The target is a cupin from Planctomycetota, a protein of the small β-barrel fold family. Its site is a surface of β-strands and adjoining loops, mixing hydrophobic, polar and charged side chains.

Target sequence: MTISLVEFEPHATVEPHSHPHEQMGILLTGNLTFVIAGESHPVHAGGMWRIPGGVEHSAIAGSEAVQAIDIFHPVRADYQ

Starting antibody Fv: VH: QITLKESGPTLVKPTQTLTLTCTFSGFSLSADHLFISWIRQPPGKALEWLASISHNKLIIYNPSLKSRLTVTKDTSKNQVVLTMTNMDPVDTATYYCARLDRSHFDYWGQGTLVTVSS VL: DIQMTQSPSSLSTSVGDRVTITCRASQDIDDDLAWYQQKPGKAPKLLIYDADTLQSGVASRFSGSGSGTDFTFTISSLQPEDVATYFCQQSDDFNFTFGQGTKLEIK

The predicted pose of the binder on its target:
């Protein structure tokens, strides 16, 4: 399991991608919209998400800086 | 000078598929915070956002219409194409192509009126 | 969806008057609000974004204020060319929604 603190500038985007790891997280500050398997999921502080392994996803930060905790299972060796 | 222009049919029959093309110039769709967007306005009614697409193929659809919408782009031609299936008379509207800069639509095409009628 | 409710739906007033239009969001949208002007047969024109930031090239008689759920758009001194419909738009959730509009006329 890999746990990361992630920060985005306002209006930052994460281009569409996938990875074998299951990804979960919780939004600490700001607002963030995920697109998961083509479906939009807006998230505000205290909100959580789960992305199954292999599923294409992307994200867009809103007008405020984002701080979040990402959790991957199994461990993401490329984050180590 | 930044411009956007909508092109496509102005009359569509019920159940047919609408295809509209936005041709834009005067800027590069290369920054992560810029999107080309489709927005429609039924006569006398509020604007309704349909979809937005970025340079990196990030596409976001209005969730209430997502099953009927497809947006694609051709960066070599500075074009974005909207496809909307199963048209109905209630879809009669002026369709706009607009540039989204972060969270607001700063440049708009002139719009094209699409009438859905037998 | 976040609903945007504008007030009034129409307004008739005189050149030189102060004009005030309000927009209410169905939930807290911070300052994620824009105002547009639309003249008959024309596309909307962006006037204000982030609730109170004037778009480049827009006359200083236009202003906006508010945060959370209640927002105000003001024209300090109405000019003849300001006859139009005005819309608010929220951007809190990347599922943009617009107010129904306020039609502004000159007496």
């Amino acid at each position: 399991m890999t746990i990361s603190l992630v920060e985005f500038e306002p209006h930052a985007t994460v281009e569409p991608h996938s990875h074998p790891h299951e990804q979960m997280g919780i939004l600490l500050t700001g607002n963030l919209t995920f697109v998961i398997a083509g479906e939009s999921h807006p998230v505000h502080a205290g909100g959580m998400w789960r992305i199954p392994g292999g599923v294409e996803h992307s994200a867009i930060a809103g007008s405020e800086a984002v701080q979040a905790i990402d959790i991957f299972h199994p461990v993401r060796a490329d984050y180590q | 000078q930044i411009t956007l222009k909508e092109s496509g049919p102005t009359l569509v029959k019920p159940t047919q598929t609408l295809t509209l093309t936005c041709t834009f110039s005067g800027f590069s769709l290369s920054a992560d915070h810029l999107f080309i967007s489709w927005i429609r306005q039924p006569p006398g009614k509020a604007l309704e956002w349909l979809a937005s697409i970025s340079h990196n193929k990030l596409i976001i659809y209005n969730p209430s219409l997502k099953s009927r919408l497809t947006v694609t782009k051709d960066t070599s031609k500075n074009q974005v194409v909207l496809t909307m299936t199963n048209m109905d008379p209630v879809d009669t509207a002026t369709y706009y192509c607009a540039r989204l800069d972060r969270s607001h639509f700063d440049y708009w095409g002139q719009g094209t009126l699409v009438t859905v009628s037998s | 969806d976040i609903q945007m409710t504008q007030s009034p739906s129409s307004l008739s007033t005189s050149v030189g008057d102060r004009v005030t239009i309000t927009c209410r969001a169905s939930q807290d949208i911070d300052d994620d609000l824009a105002w547009y002007q639309q003249k008959p047969g024309k596309a909307p024109k962006l006037l204000i974004y982030d609730a109170d930031t004037l778009q480049s090239g827009v006359a200083s008689r236009f202003s906006g204020s508010g945060s959370g759920t209640d927002f105000t758009f003001t024209i300090s001194s109405l000019q003849p060319e300001d006859v139009a419909t005005y819309f608010c738009q929220q951007s809190d959730d990347f599922n943009f929604t617009f107010g129904q509009g306020t039609k502004l006329e000159i007496k």

HC and LC denote the binder's heavy and light chains, each numbered sequentially. All structures and binding effects here are computed, and would need experiments to confirm them. The starting design is the first lead.

## Variant 1: LC p.Phe94Val

LC Phe94 rests against target Thr33 and Ile60. Is the LC p.Phe94Val variant a stronger binder than the current lead?

No, it is predicted to be equivalent, and the lead stays. Valine keeps target Thr33 but loses Ile60, and LC Asp92 loses its hydrogen bond to target His44. The aromatic ring appears dispensable.

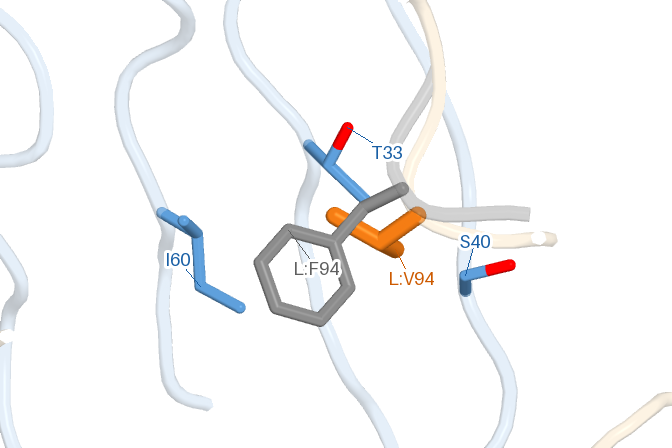
LC p.Phe94Val, with the old side chain gray, the new one orange, and target Thr33, Ser40 and Ile60 blue. Only one of the repeated predictions is pictured each time, with dashes for its possible hydrogen bonds; the discussion ignores those that don't recur across predictions.

## Variant 2: HC p.Leu58Phe, LC p.Asp32Gly

HC Leu58 contacts target Thr13 and Ile60, while LC Asp32 hydrogen-bonds to target Ser63. Does pairing HC p.Leu58Phe with LC p.Asp32Gly improve on the current lead?

No, it is a large predicted step backward. No reliable binding pose emerges. A crowding ring or a lost hydrogen bond could be responsible, and this pair cannot separate them.

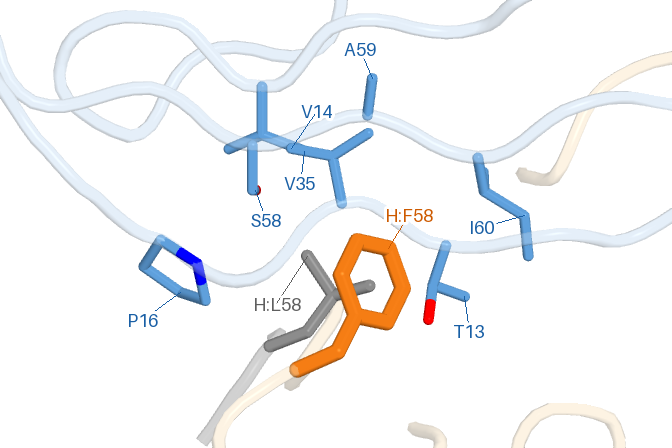
HC p.Leu58Phe near target Thr13, Pro16, Val35 and Ile60.

## Variant 3: HC p.Leu58Trp

HC Leu58, in CDR-H2, lies against the strands bearing target Thr13 and Ile60. How does HC p.Leu58Trp alone change affinity?

It probably lowers it sharply, by prediction. The complex cannot be modelled with confidence. Tryptophan is hydrophobic like leucine, so its bulky, rigid indole is the likely difficulty.

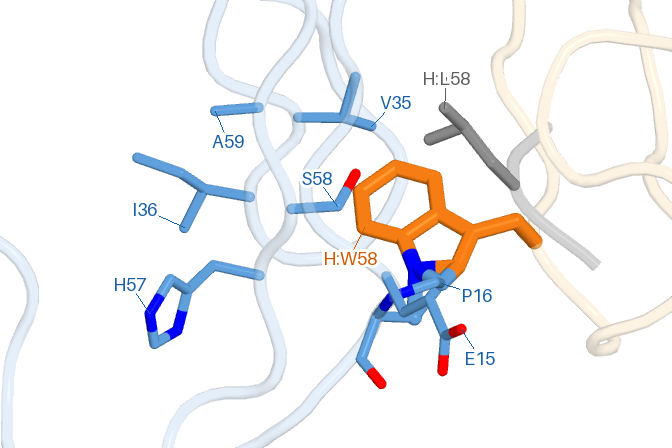
HC p.Leu58Trp near target Glu15, Pro16, Val35 and Ser58.

## Variant 4: HC p.Leu58Arg

The same leucine offers target Thr13 and Ile60 a nonpolar surface. Is HC p.Leu58Arg likely to harm binding?

Yes, the predicted harm is large. The binder's placement becomes uncertain. Arginine would plausibly bring a long, charged side chain into a patch where shedding water is costly.

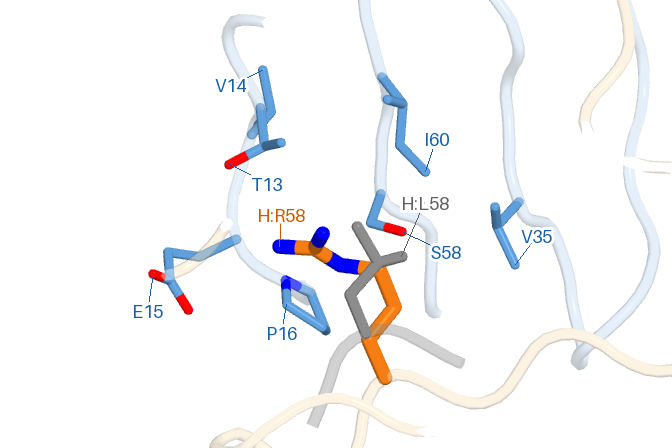
HC p.Leu58Arg near target Thr13, Glu15, Val35 and Ile60.

## Variant 5: HC p.Asp32Pro

HC Asp32, in CDR-H1, only grazes target Thr13. Where does HC p.Asp32Pro land relative to the current lead?

It is predicted to be on par, and is not kept. Proline grazes the same threonine, suggesting that this peripheral position tolerates both a lost charge and a stiffer backbone.

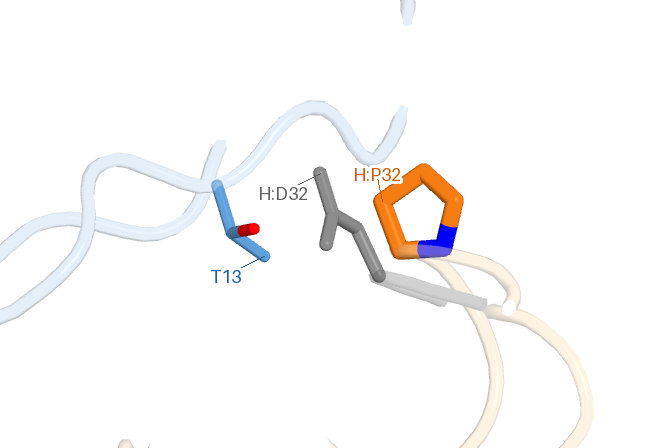
HC p.Asp32Pro beside target Thr13.

## Variant 6: HC p.Ile60Arg, LC p.Asp92Gly

HC Ile60 touches target Val35. LC Asp92 hydrogen-bonds to target His44 and makes a backbone hydrogen bond with target Asn31. After HC p.Ile60Arg and LC p.Asp92Gly, how well does the antibody bind?

Probably far less well, the prediction suggests. There is no dependable pose to inspect. Charge against a hydrophobic valine may hurt, as may a glycine loosening CDR-L3, but neither is tested alone.

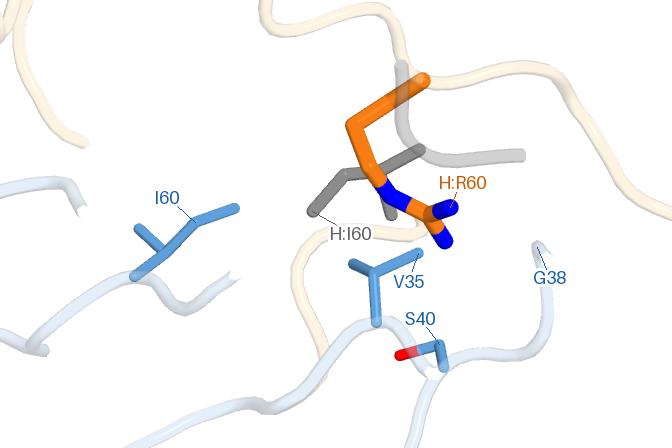
HC p.Ile60Arg near target Val35, Gly38, Ser40 and Ile60.

## Variant 7: HC p.Ile60Val

HC Ile60, in CDR-H2, still meets target Val35. Is the HC p.Ile60Val variant, one carbon smaller, a stronger binder than the current lead?

Yes, it is predicted to be stronger, and becomes the lead. Valine keeps the same partner, so the contacts do not explain the gain. A smaller branched side chain may simply fit more comfortably.

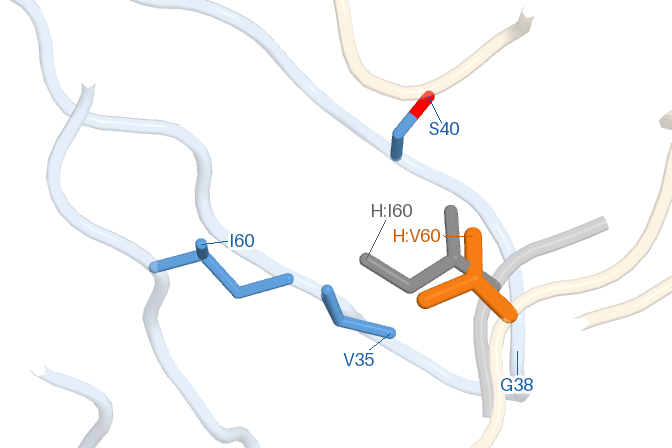
HC p.Ile60Val near target Val35, Gly38, Ser40 and Ile60.

## Variant 8: HC p.Leu58Tyr

HC Leu58 now nestles among target Thr13, Val35 and Ile60. Is HC p.Leu58Tyr an improvement over the current lead?

No, predicted binding takes a large step backward. As with the phenylalanine and tryptophan variants, no convincing complex forms, which suggests that aromatic rings fit this space poorly.

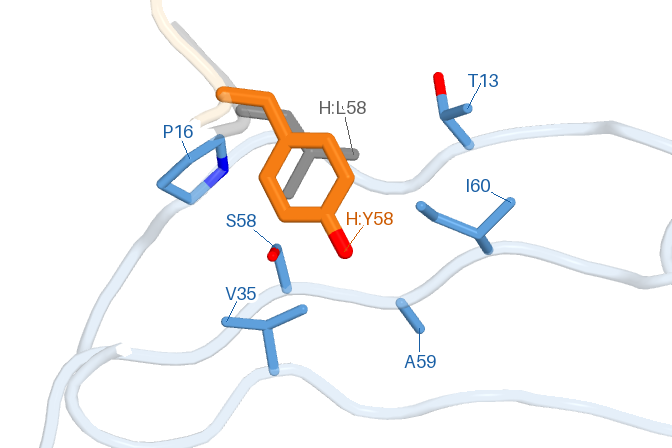
HC p.Leu58Tyr near target Thr13, Pro16, Val35 and Ile60.

## Variant 9: HC p.Val60Gln

HC Val60 makes a hydrophobic contact with target Val35. How does HC p.Val60Gln change affinity?

It is expected to lower it greatly. The modelled arrangement is too uncertain to assign contacts. Glutamine is longer and polar, whereas this position seems to prefer a compact hydrocarbon.

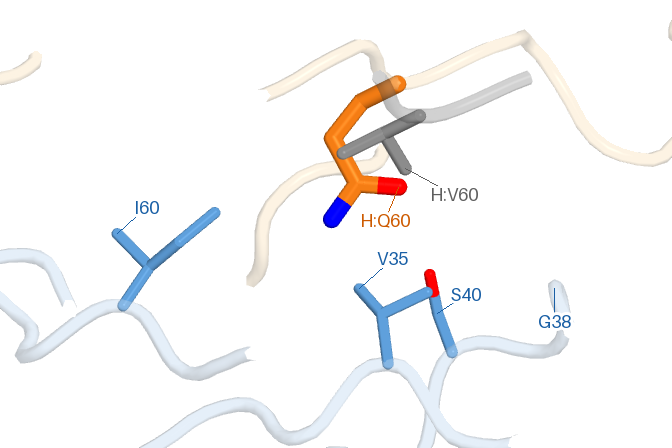
HC p.Val60Gln near target Val35, Gly38, Ser40 and Ile60.

## Variant 10: LC p.Asp93Leu, LC p.Phe94Tyr

In CDR-L3, LC Asp93 touches target Pro42 and makes a backbone hydrogen bond with target Ser40, while LC Phe94 leans on target Ile60. Are LC p.Asp93Leu and LC p.Phe94Tyr together likely to be harmful?

Yes, they are predicted to be very harmful. The leucine contacts target Pro42 and His44, and the tyrosine keeps target Ile60 while hydrogen-bonding to His11. HC Leu58 also gains target Ser58 and Ala59. However, the bond to target Ser40 disappears, and HC Val60 leaves target Val35. The new contacts may not repay these losses, though neither substitution can be singled out.

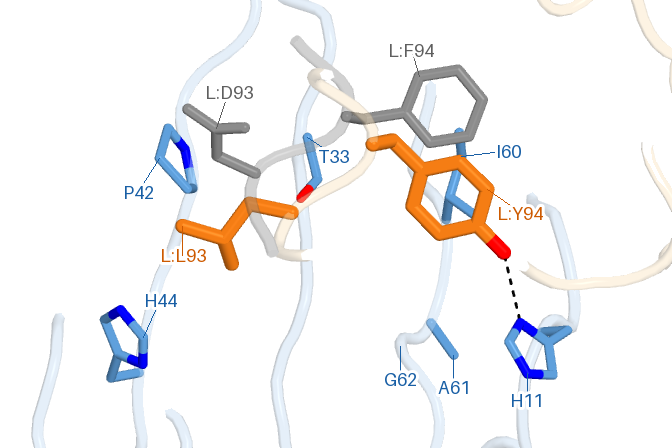
LC p.Asp93Leu and LC p.Phe94Tyr near target His11, Pro42, His44 and Ile60.

## Variant 11: HC p.Asp32Ile

HC Asp32 now rests on target Thr13. Where does HC p.Asp32Ile land relative to the current lead?

It is computed to be level, so aspartate stays. Isoleucine touches target Ala12 and makes a backbone hydrogen bond with target Thr13. As with proline, side-chain identity appears to matter little here.

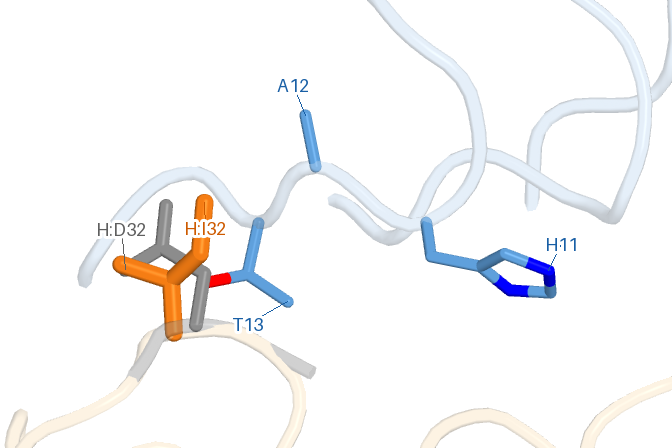
HC p.Asp32Ile beside target His11, Ala12 and Thr13.

## Variant 12: HC p.Ser54Asn

HC Ser54, in CDR-H2, has no consistent contact with the target. After HC p.Ser54Asn, how well does the antibody bind?

Probably better, according to the prediction, and this variant becomes the lead. Asparagine only brushes target Thr13, but HC Asp32 gains a hydrogen bond to that residue, and HC Leu58 gains target Pro16 and Ser58. The benefit may be indirect, through a better seating of the heavy-chain loops.

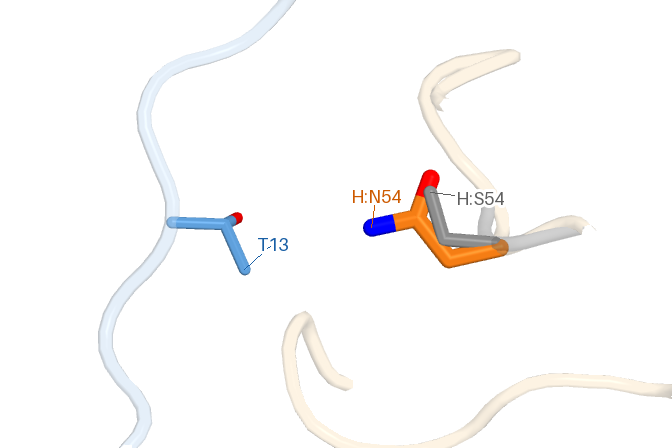
HC p.Ser54Asn beside target Thr13.

## Variant 13: LC p.Asp30Glu, LC p.Asp92Ile

At this stage LC Asp30, in CDR-L1, has no stable target partner, and LC Asp92 only skims target Asn31 and His44. Do LC p.Asp30Glu and LC p.Asp92Ile make a stronger binder than the current lead?

Yes, predicted binding is stronger, and both are carried forward. Isoleucine skims the same residues, while glutamate sits near the like charge of target Glu64, so neither offers an obvious explanation.

Elsewhere, LC Asp93 gains a backbone hydrogen bond with target Thr33 and a hydrogen bond to His44. HC Lys66 gains target Gly38 as HC Tyr61 loses it, and HC Val60 leaves target Val35. A shift favoring CDR-L3 may underlie the gain, which belongs to the pair.

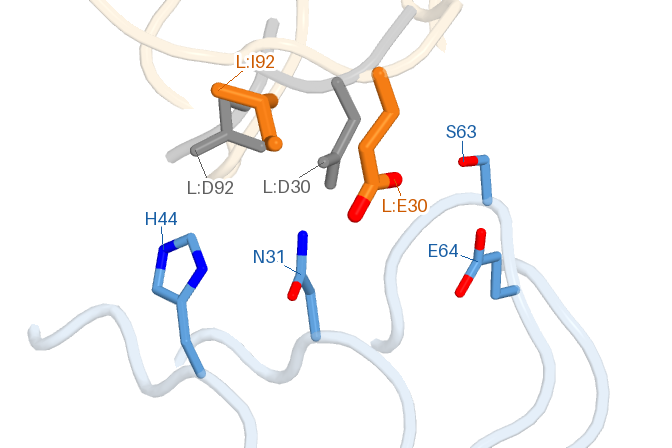
LC p.Asp30Glu and LC p.Asp92Ile near target Asn31, His44, Ser63 and Glu64.

## Variant 14: HC p.Leu58Ile, LC p.Glu30Asp

HC Leu58 contacts target Thr13, Pro16, Ser58 and Ile60, and LC Glu30 lies near target Glu64. Is HC p.Leu58Ile with LC p.Glu30Asp an improvement?

No, it is a predicted step backward. Both new residues keep those neighbors, and HC Val60 and Tyr61 regain their contacts. However, HC Asn56 loses its hydrogen bond to target Glu15, and target Thr33 loses its bond with LC Asp93 and its packing with LC Phe94. Isoleucine branches closer to the backbone and may shift the binder, but its effect is not isolated.

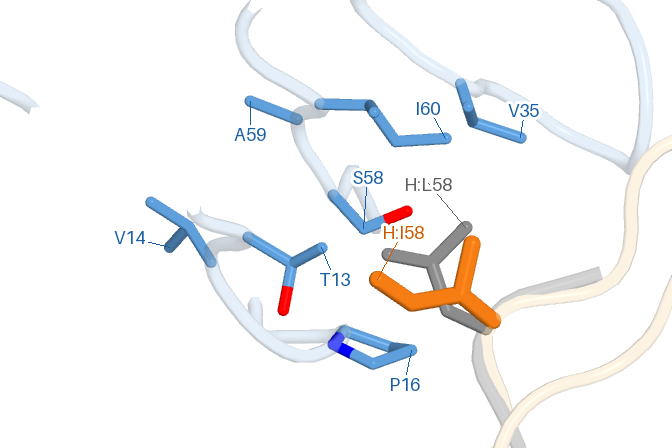
HC p.Leu58Ile near target Thr13, Pro16, Ser58 and Ile60.

## Variant 15: LC p.Glu30Gly

LC Glu30 holds a negative charge close to target Glu64. How does LC p.Glu30Gly change affinity?

It probably leaves predicted affinity unchanged, and the lead stays. Glycine makes no lasting contact, and LC Asp93 loses its packing against target His44. Any repulsion relieved seems small or offset, and the glutamate itself appears unnecessary.

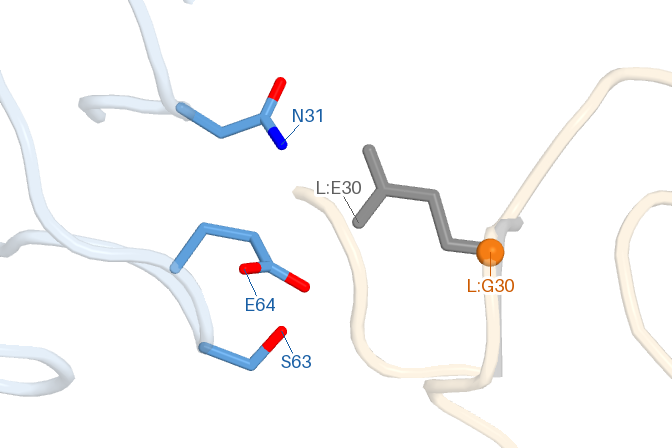
LC p.Glu30Gly near target Asn31, Ser63 and Glu64.

## Variant 16: HC p.Leu58Ile, LC p.Asp93Glu

HC Leu58 sits among target Thr13, Pro16, Ser58 and Ile60. LC Asp93 touches target Pro42 and His44, hydrogen-bonds to the latter, and makes a backbone bond with target Thr33. Is HC p.Leu58Ile with LC p.Asp93Glu likely to be harmful?

Yes, predicted binding falls. Isoleucine keeps leucine's partners, and glutamate keeps all of aspartate's except target Thr33. HC Val60 and Tyr61 gain contacts, but HC Asn56 again loses its bond to target Glu15, and LC Phe94 leaves target Thr33. The resemblance to variant 14 points toward the shared isoleucine without proving it responsible.

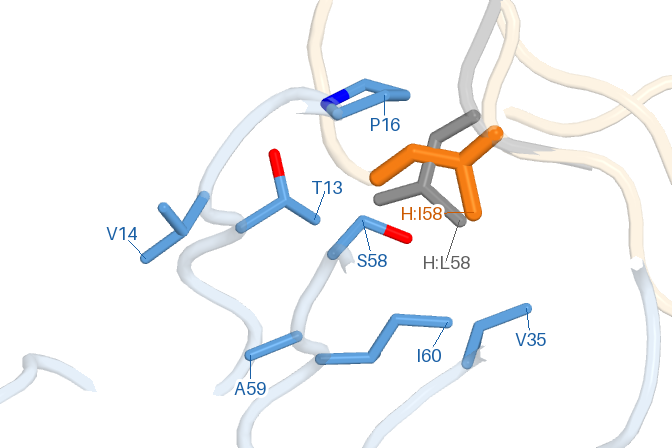
HC p.Leu58Ile among target Thr13, Pro16, Val35, Ser58 and Ile60.

## What the target favors

The best design is variant 13, predicted to bind far better than the start. It carries HC p.Ser54Asn, HC p.Ile60Val, LC p.Asp30Glu and LC p.Asp92Ile.

Final sequence: VH: QITLKESGPTLVKPTQTLTLTCTFSGFSLSADHLFISWIRQPPGKALEWLASINHNKLIVYNPSLKSRLTVTKDTSKNQVVLTMTNMDPVDTATYYCARLDRSHFDYWGQGTLVTVSS VL: DIQMTQSPSSLSTSVGDRVTITCRASQDIEDDLAWYQQKPGKAPKLLIYDADTLQSGVASRFSGSGSGTDFTFTISSLQPEDVATYFCQQSIDFNFTFGQGTKLEIK

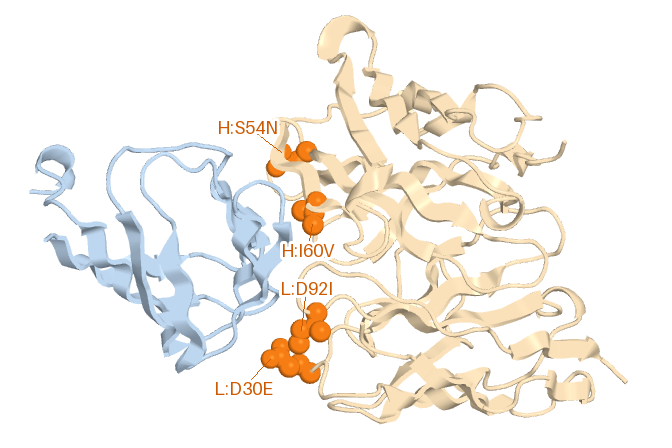
The final complex, with the target pale blue, the binder pale orange, and side chains that differ from the start as orange spheres.

The predictions favor leucine at HC 58, against target Thr13, Pro16, Ser58 and Ile60, supported by a compact valine at HC 60 and asparagine at HC 54. On the light chain, they favor Asp93 bonding with target Thr33 and His44, and a nonpolar residue at LC 94, where phenylalanine or valine serves. LC Glu30 and Ile92 help as a pair, although LC 30 also accepts glycine. HC 32 is likewise tolerant.

Around these, HC Asn56 hydrogen-bonds to target Glu15, HC Lys66 forms a salt bridge with target Glu39, HC Arg102 rests on target His11, and LC Asp32 hydrogen-bonds to target Ser63. None of these is tested alone.

The predictions argue most strongly against aromatic residues or arginine at HC 58 and long polar side chains at HC 60. Isoleucine at HC 58 and replacements of LC Asp93 also look unfavorable, though that evidence comes only from paired substitutions.